Minibinder design against the phage gp6-like head-tail connector protein

Target sequence: MIQEIKDYLRIDDDADMGLEGIIQRGKKYLSRLTGTTLNFEEEDLPQQLLFDYCRYTINNSLEYFETNFATDILMLQLQEGVKACENESEA

Starting binder: SEEERERREVFGEIFRDAIEAVREKIEEGKPYGYVSGILGYMHKLAKKVPRELQEGFLETLELVARKSEAAREDPSFREALRRIKEILA

All structures and binding effects described here are computed predictions, not measurements.

1. In silico, the affinity of the variant with binder swaps I14L and L45K declines relative to the running best, here the starting design. Originally, binder I14 on helix 1 rests against target Q77 and L78, while L45 on helix 2 covers target G81, V82 and C85. The variant cannot be placed reliably. Burying lysine's charge on that nonpolar patch would be costly, though the altered branching at 14 may also matter.

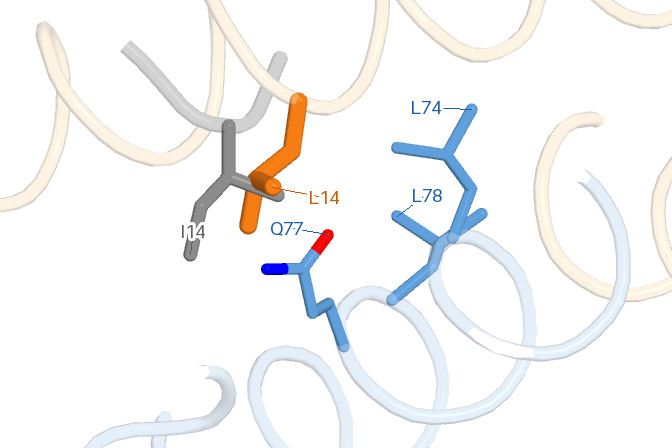
Binder swap I14L beside target L74, Q77 and L78, with the old side chain gray, the new one orange and target residues blue. In every panel, a dashed line is a polar contact in that particular model; only those that persist from model to model count as bonds in the text.

2. For binding to the target, I14V with L45M is predicted to be inconsequential, and neither swap is kept. Binder V14 still reaches target Q77 and L78, and M45 holds target G81 and V82 while trading C85 for L78. Valine preserves isoleucine's branching and methionine is flexible and nonpolar, which may be why both fit.

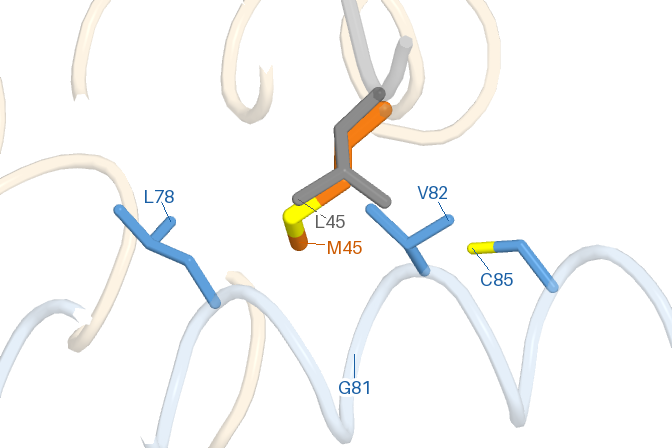
Binder swap L45M with target L78, G81, V82 and C85.

3. Set against the running best, I14N with L45Y is computed to bind worse. No dependable pose shows what becomes of the contacts along target Q77 to C85. Asparagine would put a polar amide beside target L78, and tyrosine may be too bulky for the space over target G81 and V82. Either could account for the loss.

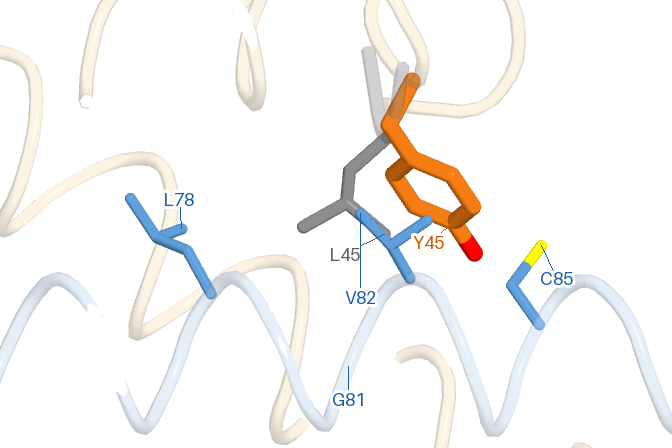
Binder swap L45Y with target L78, G81, V82 and C85.

4. With F11Y and Y34I, predicted affinity stays about level with the running best, which stands. Before the swaps, binder F11 lies against target G81 and C85, and binder Y34, on helix 2, only grazes target T71. Keeping a ring at 11 and altering a marginal contact could both be mild changes, but the variant's placement is too uncertain to confirm this.

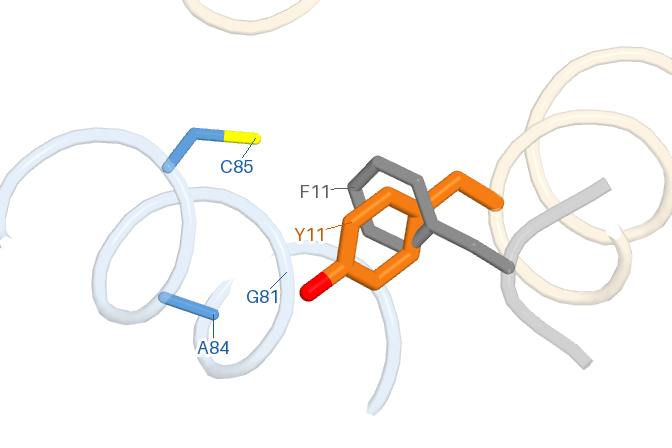
Binder swap F11Y near target G81, A84 and C85.

5. The modelled affinity of the K25R and M42F variant falls below the running best. Binder K25, on helix 1, has no lasting contact with the target, and M42, on helix 2, just brushes target L78. A rigid ring at 42 might crowd its neighbours, but without a trustworthy pose the contacts do not explain the result.

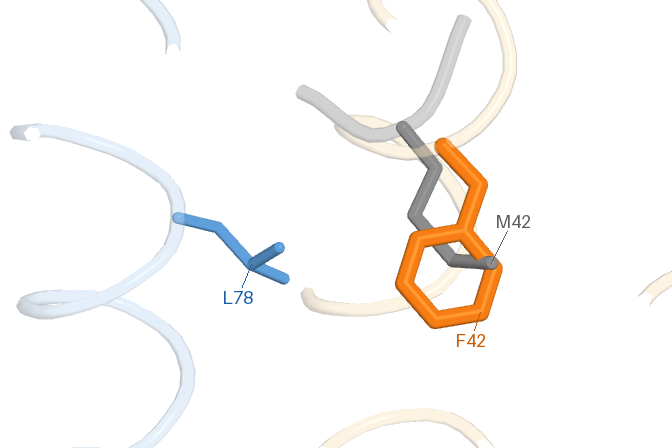
Binder swap M42F beside target L78.

6. V10F with F11Y is predicted to benefit binding, and this variant becomes the running best. Binder V10 has no stable partner, whereas F10 reaches target T34 and G35, where a helix gives way to a loop. Binder Y11 keeps target G81, exchanges C85 for E80 and hydrogen bonds to the backbone of target T34. Helix 1 thus engages a second stretch of the target, a likely source of the gain.

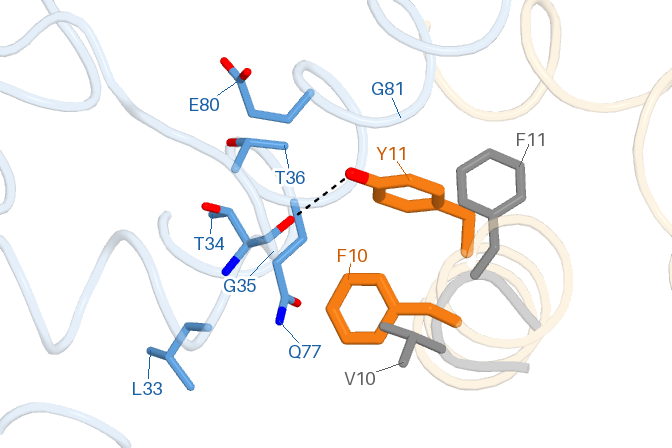
Binder swaps V10F and F11Y among target T34, G35, E80 and G81.

7. Compared with the new running best, R7Q with F10W comes out worse in predicted binding. Binder R7, on helix 1, forms a salt bridge with target E88 that neutral glutamine cannot reproduce. Tryptophan may also be too large for the spot binder F10 occupies on target T34 and G35. The variant has no well-defined pose, so both explanations remain tentative.

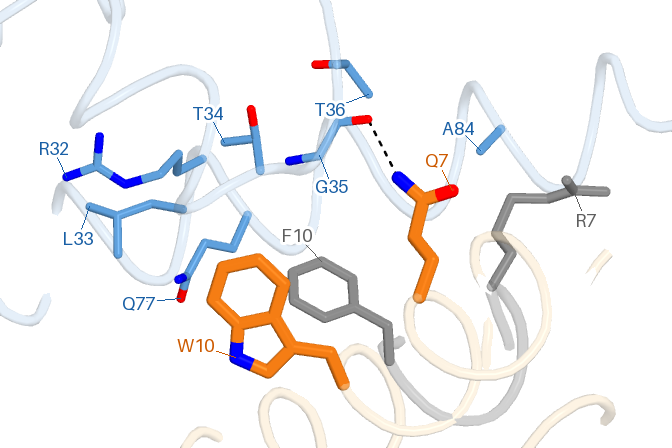
Binder swaps R7Q and F10W with target R32 to T36, Q77 and A84.

8. With Y11N and Y41A, expected affinity is diminished versus the running best. Binder N11 loses the backbone hydrogen bond to target T34 and the contacts with target E80 and G81. On helix 2, binder Y41 spans target M75, L78, Q79 and V82 and hydrogen bonds to Q79, while A41 touches only L78. The bridge from binder R7 to target E88 also disappears. Removing both rings probably strips away too much contact surface.

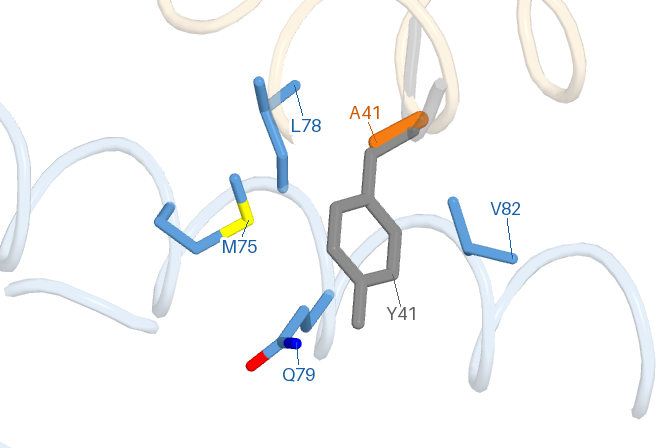
Binder swap Y41A facing target M75, L78, Q79 and V82.

9. In silico, the Y11F and K48T variant's affinity is on par with the running best, so it is not adopted. Binder F11 keeps target E80 and G81 but lacks the hydroxyl that bonds to target T34. On helix 2, binder T48 meets target C85 just as lysine does. The ring at 11 seems to matter more than its hydroxyl, although a new salt bridge from binder R8 to target E88 could mask a loss.

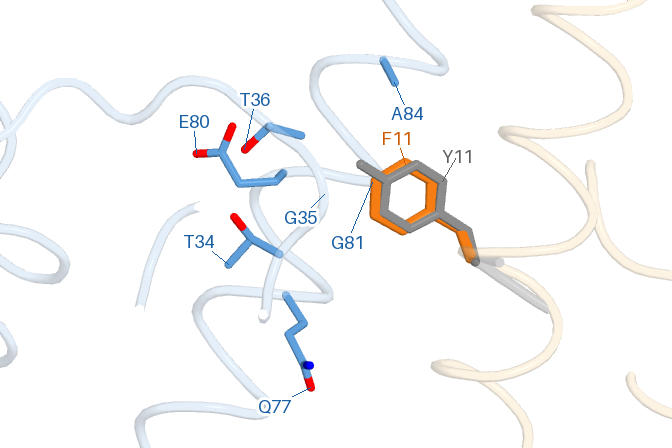
Binder swap Y11F near target T34, G35, E80 and G81.

10. For predicted binding, D17V with K48F is highly beneficial, and both swaps are carried forward. Binder position 17, on helix 1, only skims target L74 before and after. Binder K48 meets target C85 alone, but F48 extends over C85, E86 and S89. Elsewhere, binder R7 and Y11 gain target A84, while Y41 lets go of target V82. The broad ring lying along the target helix is the more visible explanation, though removing a charge near target L74 may also help.

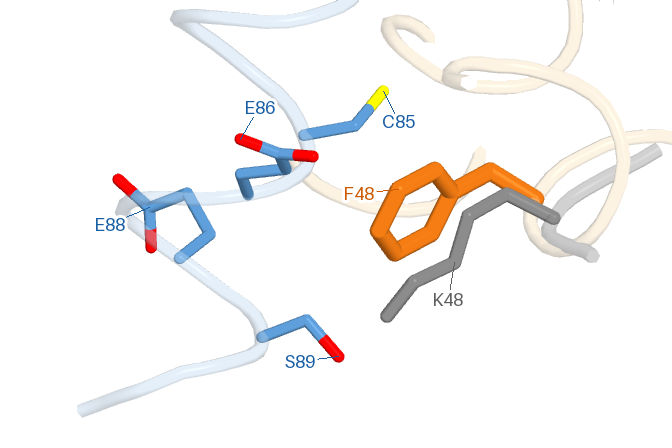
Binder swap K48F with target C85, E86, E88 and S89.

11. Against the updated running best, F10R with Y41Q is computed to bind far worse. Binder R10 fails to hold target T34 and G35 as the phenyl ring does. Binder Q41 still meets target L78 and Q79 and adds M75, but loses the hydrogen bond to Q79. The vacated loop contact is a plausible cause, though the two effects are not separated.

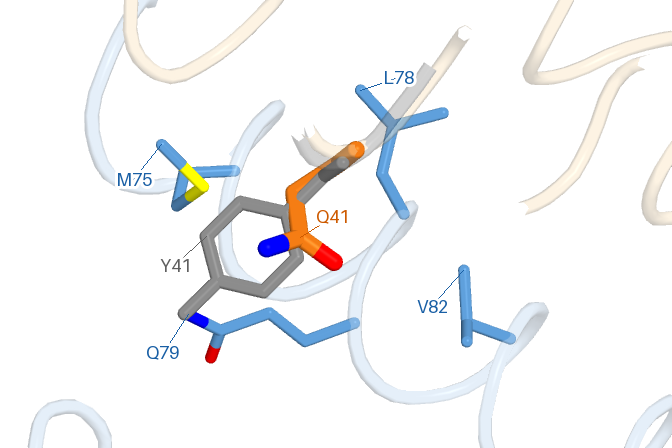
Binder swap Y41Q facing target M75, L78, Q79 and V82.

12. With Y11Q and Y41T, modelled affinity is greatly diminished. Binder Q11 retains only target G81, giving up E80, A84 and the T34 backbone bond. Binder T41 touches target M75, L78 and Q79 without a hydrogen bond. Binder R7, F10 and F48 also lose target A84, G35 and E86 respectively, which suggests a general loosening that a new bridge from binder R8 to target E88 cannot offset.

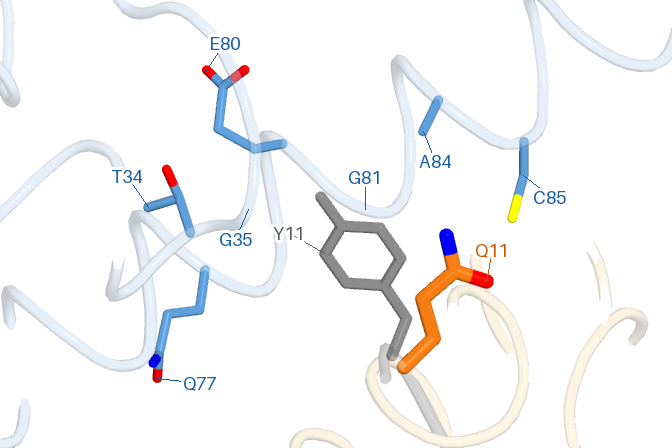
Binder swap Y11Q near target T34, E80, G81 and A84.

13. The computed affinity of the A18L and M42E variant drops far below the running best. Binder A18, on helix 1, sits against target L74 and L78, and M42 by now also leans on that L78. No reliable pose emerges for the variant. Leucine may overfill the alanine's space, and glutamate would bring a charge against a hydrophobic side chain.

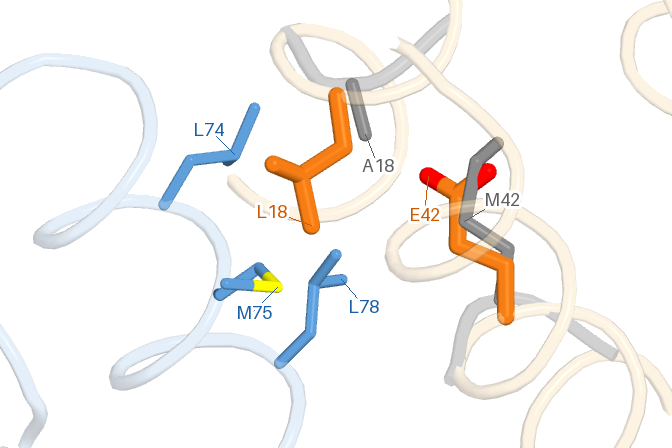
Binder swaps A18L and M42E laid onto the earlier design's pose, with target L74, M75 and L78.

14. Y11R with L45I is predicted to be very harmful to binding. In the running best, binder Y11 and L45 both cover target G81, whose lack of a side chain lets them approach the helix closely. The variant's own contacts are uncertain. Arginine replaces an aromatic ring with a flexible charged chain, and isoleucine branches nearer the backbone than leucine, so either might spoil that fit.

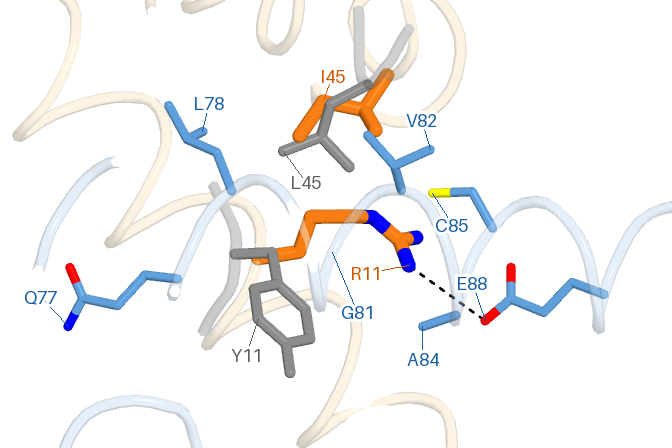
Binder swaps Y11R and L45I around target G81, V82, A84 and C85.

15. Relative to the running best, R8S with F48Q is expected to bind far worse. Binder position 8, on helix 1, makes no persistent contact in either design. Binder Q48 keeps target C85 but loses E86 and S89, and binder R7 slips off target A84. This points to the ring at 48, in agreement with variant 10, although serine could also weaken helix 1.

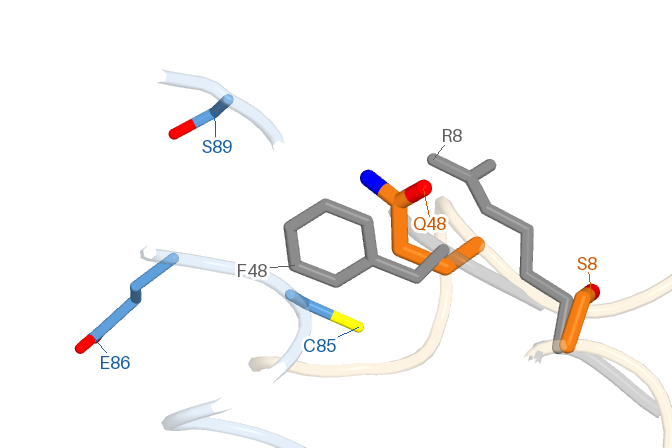
Binder swaps F48Q and R8S, with target C85, E86 and S89.

16. With A18G and E24R, predicted affinity is retained, and the running best is unchanged. Binder G18 gives up target L78 and keeps only a glancing contact with L74, while position 24 on the same binder helix has no regular partner either way. Binder I38 gains target L74 and binder R8 bridges to target E88, perhaps compensating for the missing methyl group.

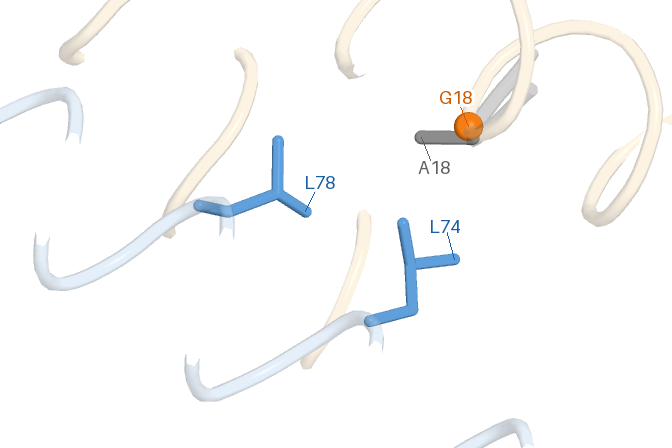
Binder swap A18G beside target L74 and L78.

17. In silico, the E4R and Y41E variant's affinity improves over the running best, and both swaps are kept. Near the start of helix 1, binder E4 does not engage the target, but R4 lies against target E88 and forms a salt bridge with it. Binder R8 bridges there too. Binder E41 stays on target L78 and Q79 without tyrosine's hydrogen bond, and binder I38 gains target L74 and M75. Better charge pairing plausibly drives the gain, and the ring at 41 appears dispensable here.

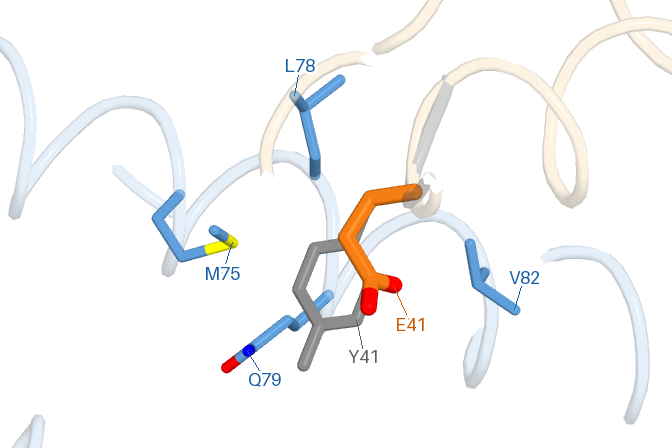
Binder swap Y41E facing target M75, L78, Q79 and V82.

18. Set against that running best, I14S with A18D is far worse in predicted binding. Binder I14 and A18 together cover target L74, Q77 and L78, whereas the variant adopts a different pose. There, binder S14 hydrogen bonds to target Q48 and D52 and touches F51, and binder D18 forms a salt bridge with target R55 and a hydrogen bond with Y56. These polar pairings apparently cannot replace the original hydrophobic contact.

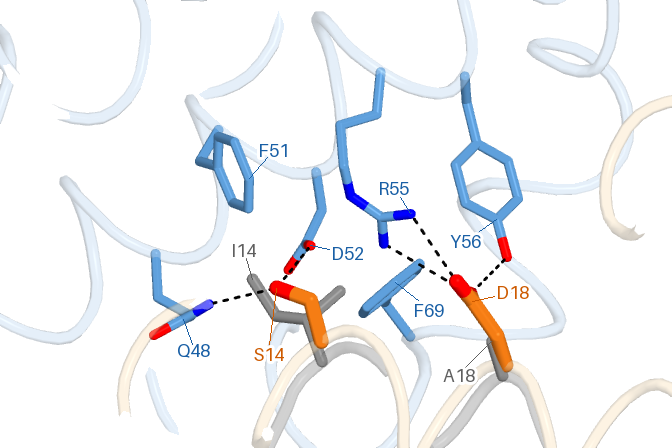
Binder swaps I14S and A18D, with the old binder laid onto the new pose, near target Q48, F51, D52, R55 and Y56.

The best design overall is variant 17, which carries E4R, V10F, F11Y, D17V, Y41E and K48F. It is predicted to bind far better than the starting design, and its interface is modelled with confidence.

Final binder: SEERRERREFYGEIFRVAIEAVREKIEEGKPYGYVSGILGEMHKLAKFVPRELQEGFLETLELVARKSEAAREDPSFREALRRIKEILA

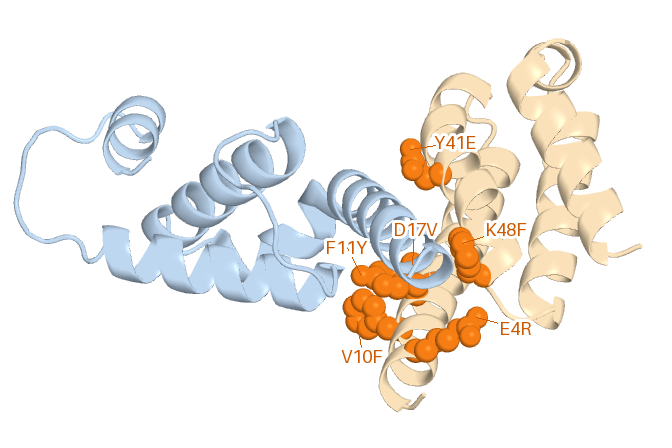
The whole final complex, with the target pale blue, the binder pale orange and side chains that differ from the start as orange spheres.

The predictions favor a binder that lays two helices along the target helix from L74 to E88, with a closely fitted nonpolar centre. That means isoleucine or valine at binder 14 and a small residue at 18, facing target L74, Q77 and L78 with support from binder I38 and M42. Leucine or methionine suits binder 45, over target G81 and V82.

Around this centre, the predictions favor aromatic rings: phenylalanine at binder 10 against target T34 and G35, tyrosine or phenylalanine at binder 11 over target E80 and G81, and phenylalanine at binder 48 on target C85 and E86. Arginines at binder 4, 7 and 8 complement target E88. Binder 41 can take glutamate, at least alongside R4, and the losing swaps at 41 all coincide with removal of a ring at 10 or 11.

The models disfavor designs with polar or charged residues at binder 14, 18, 42 or 45, extra bulk at 18, 42 or 45, tryptophan at 10, or loss of the rings at 10, 11 and 48. Even exchanges between leucine and isoleucine at 14 and 45 occur in variants predicted to bind worse. Because every variant pairs two swaps, each single-position preference remains an inference.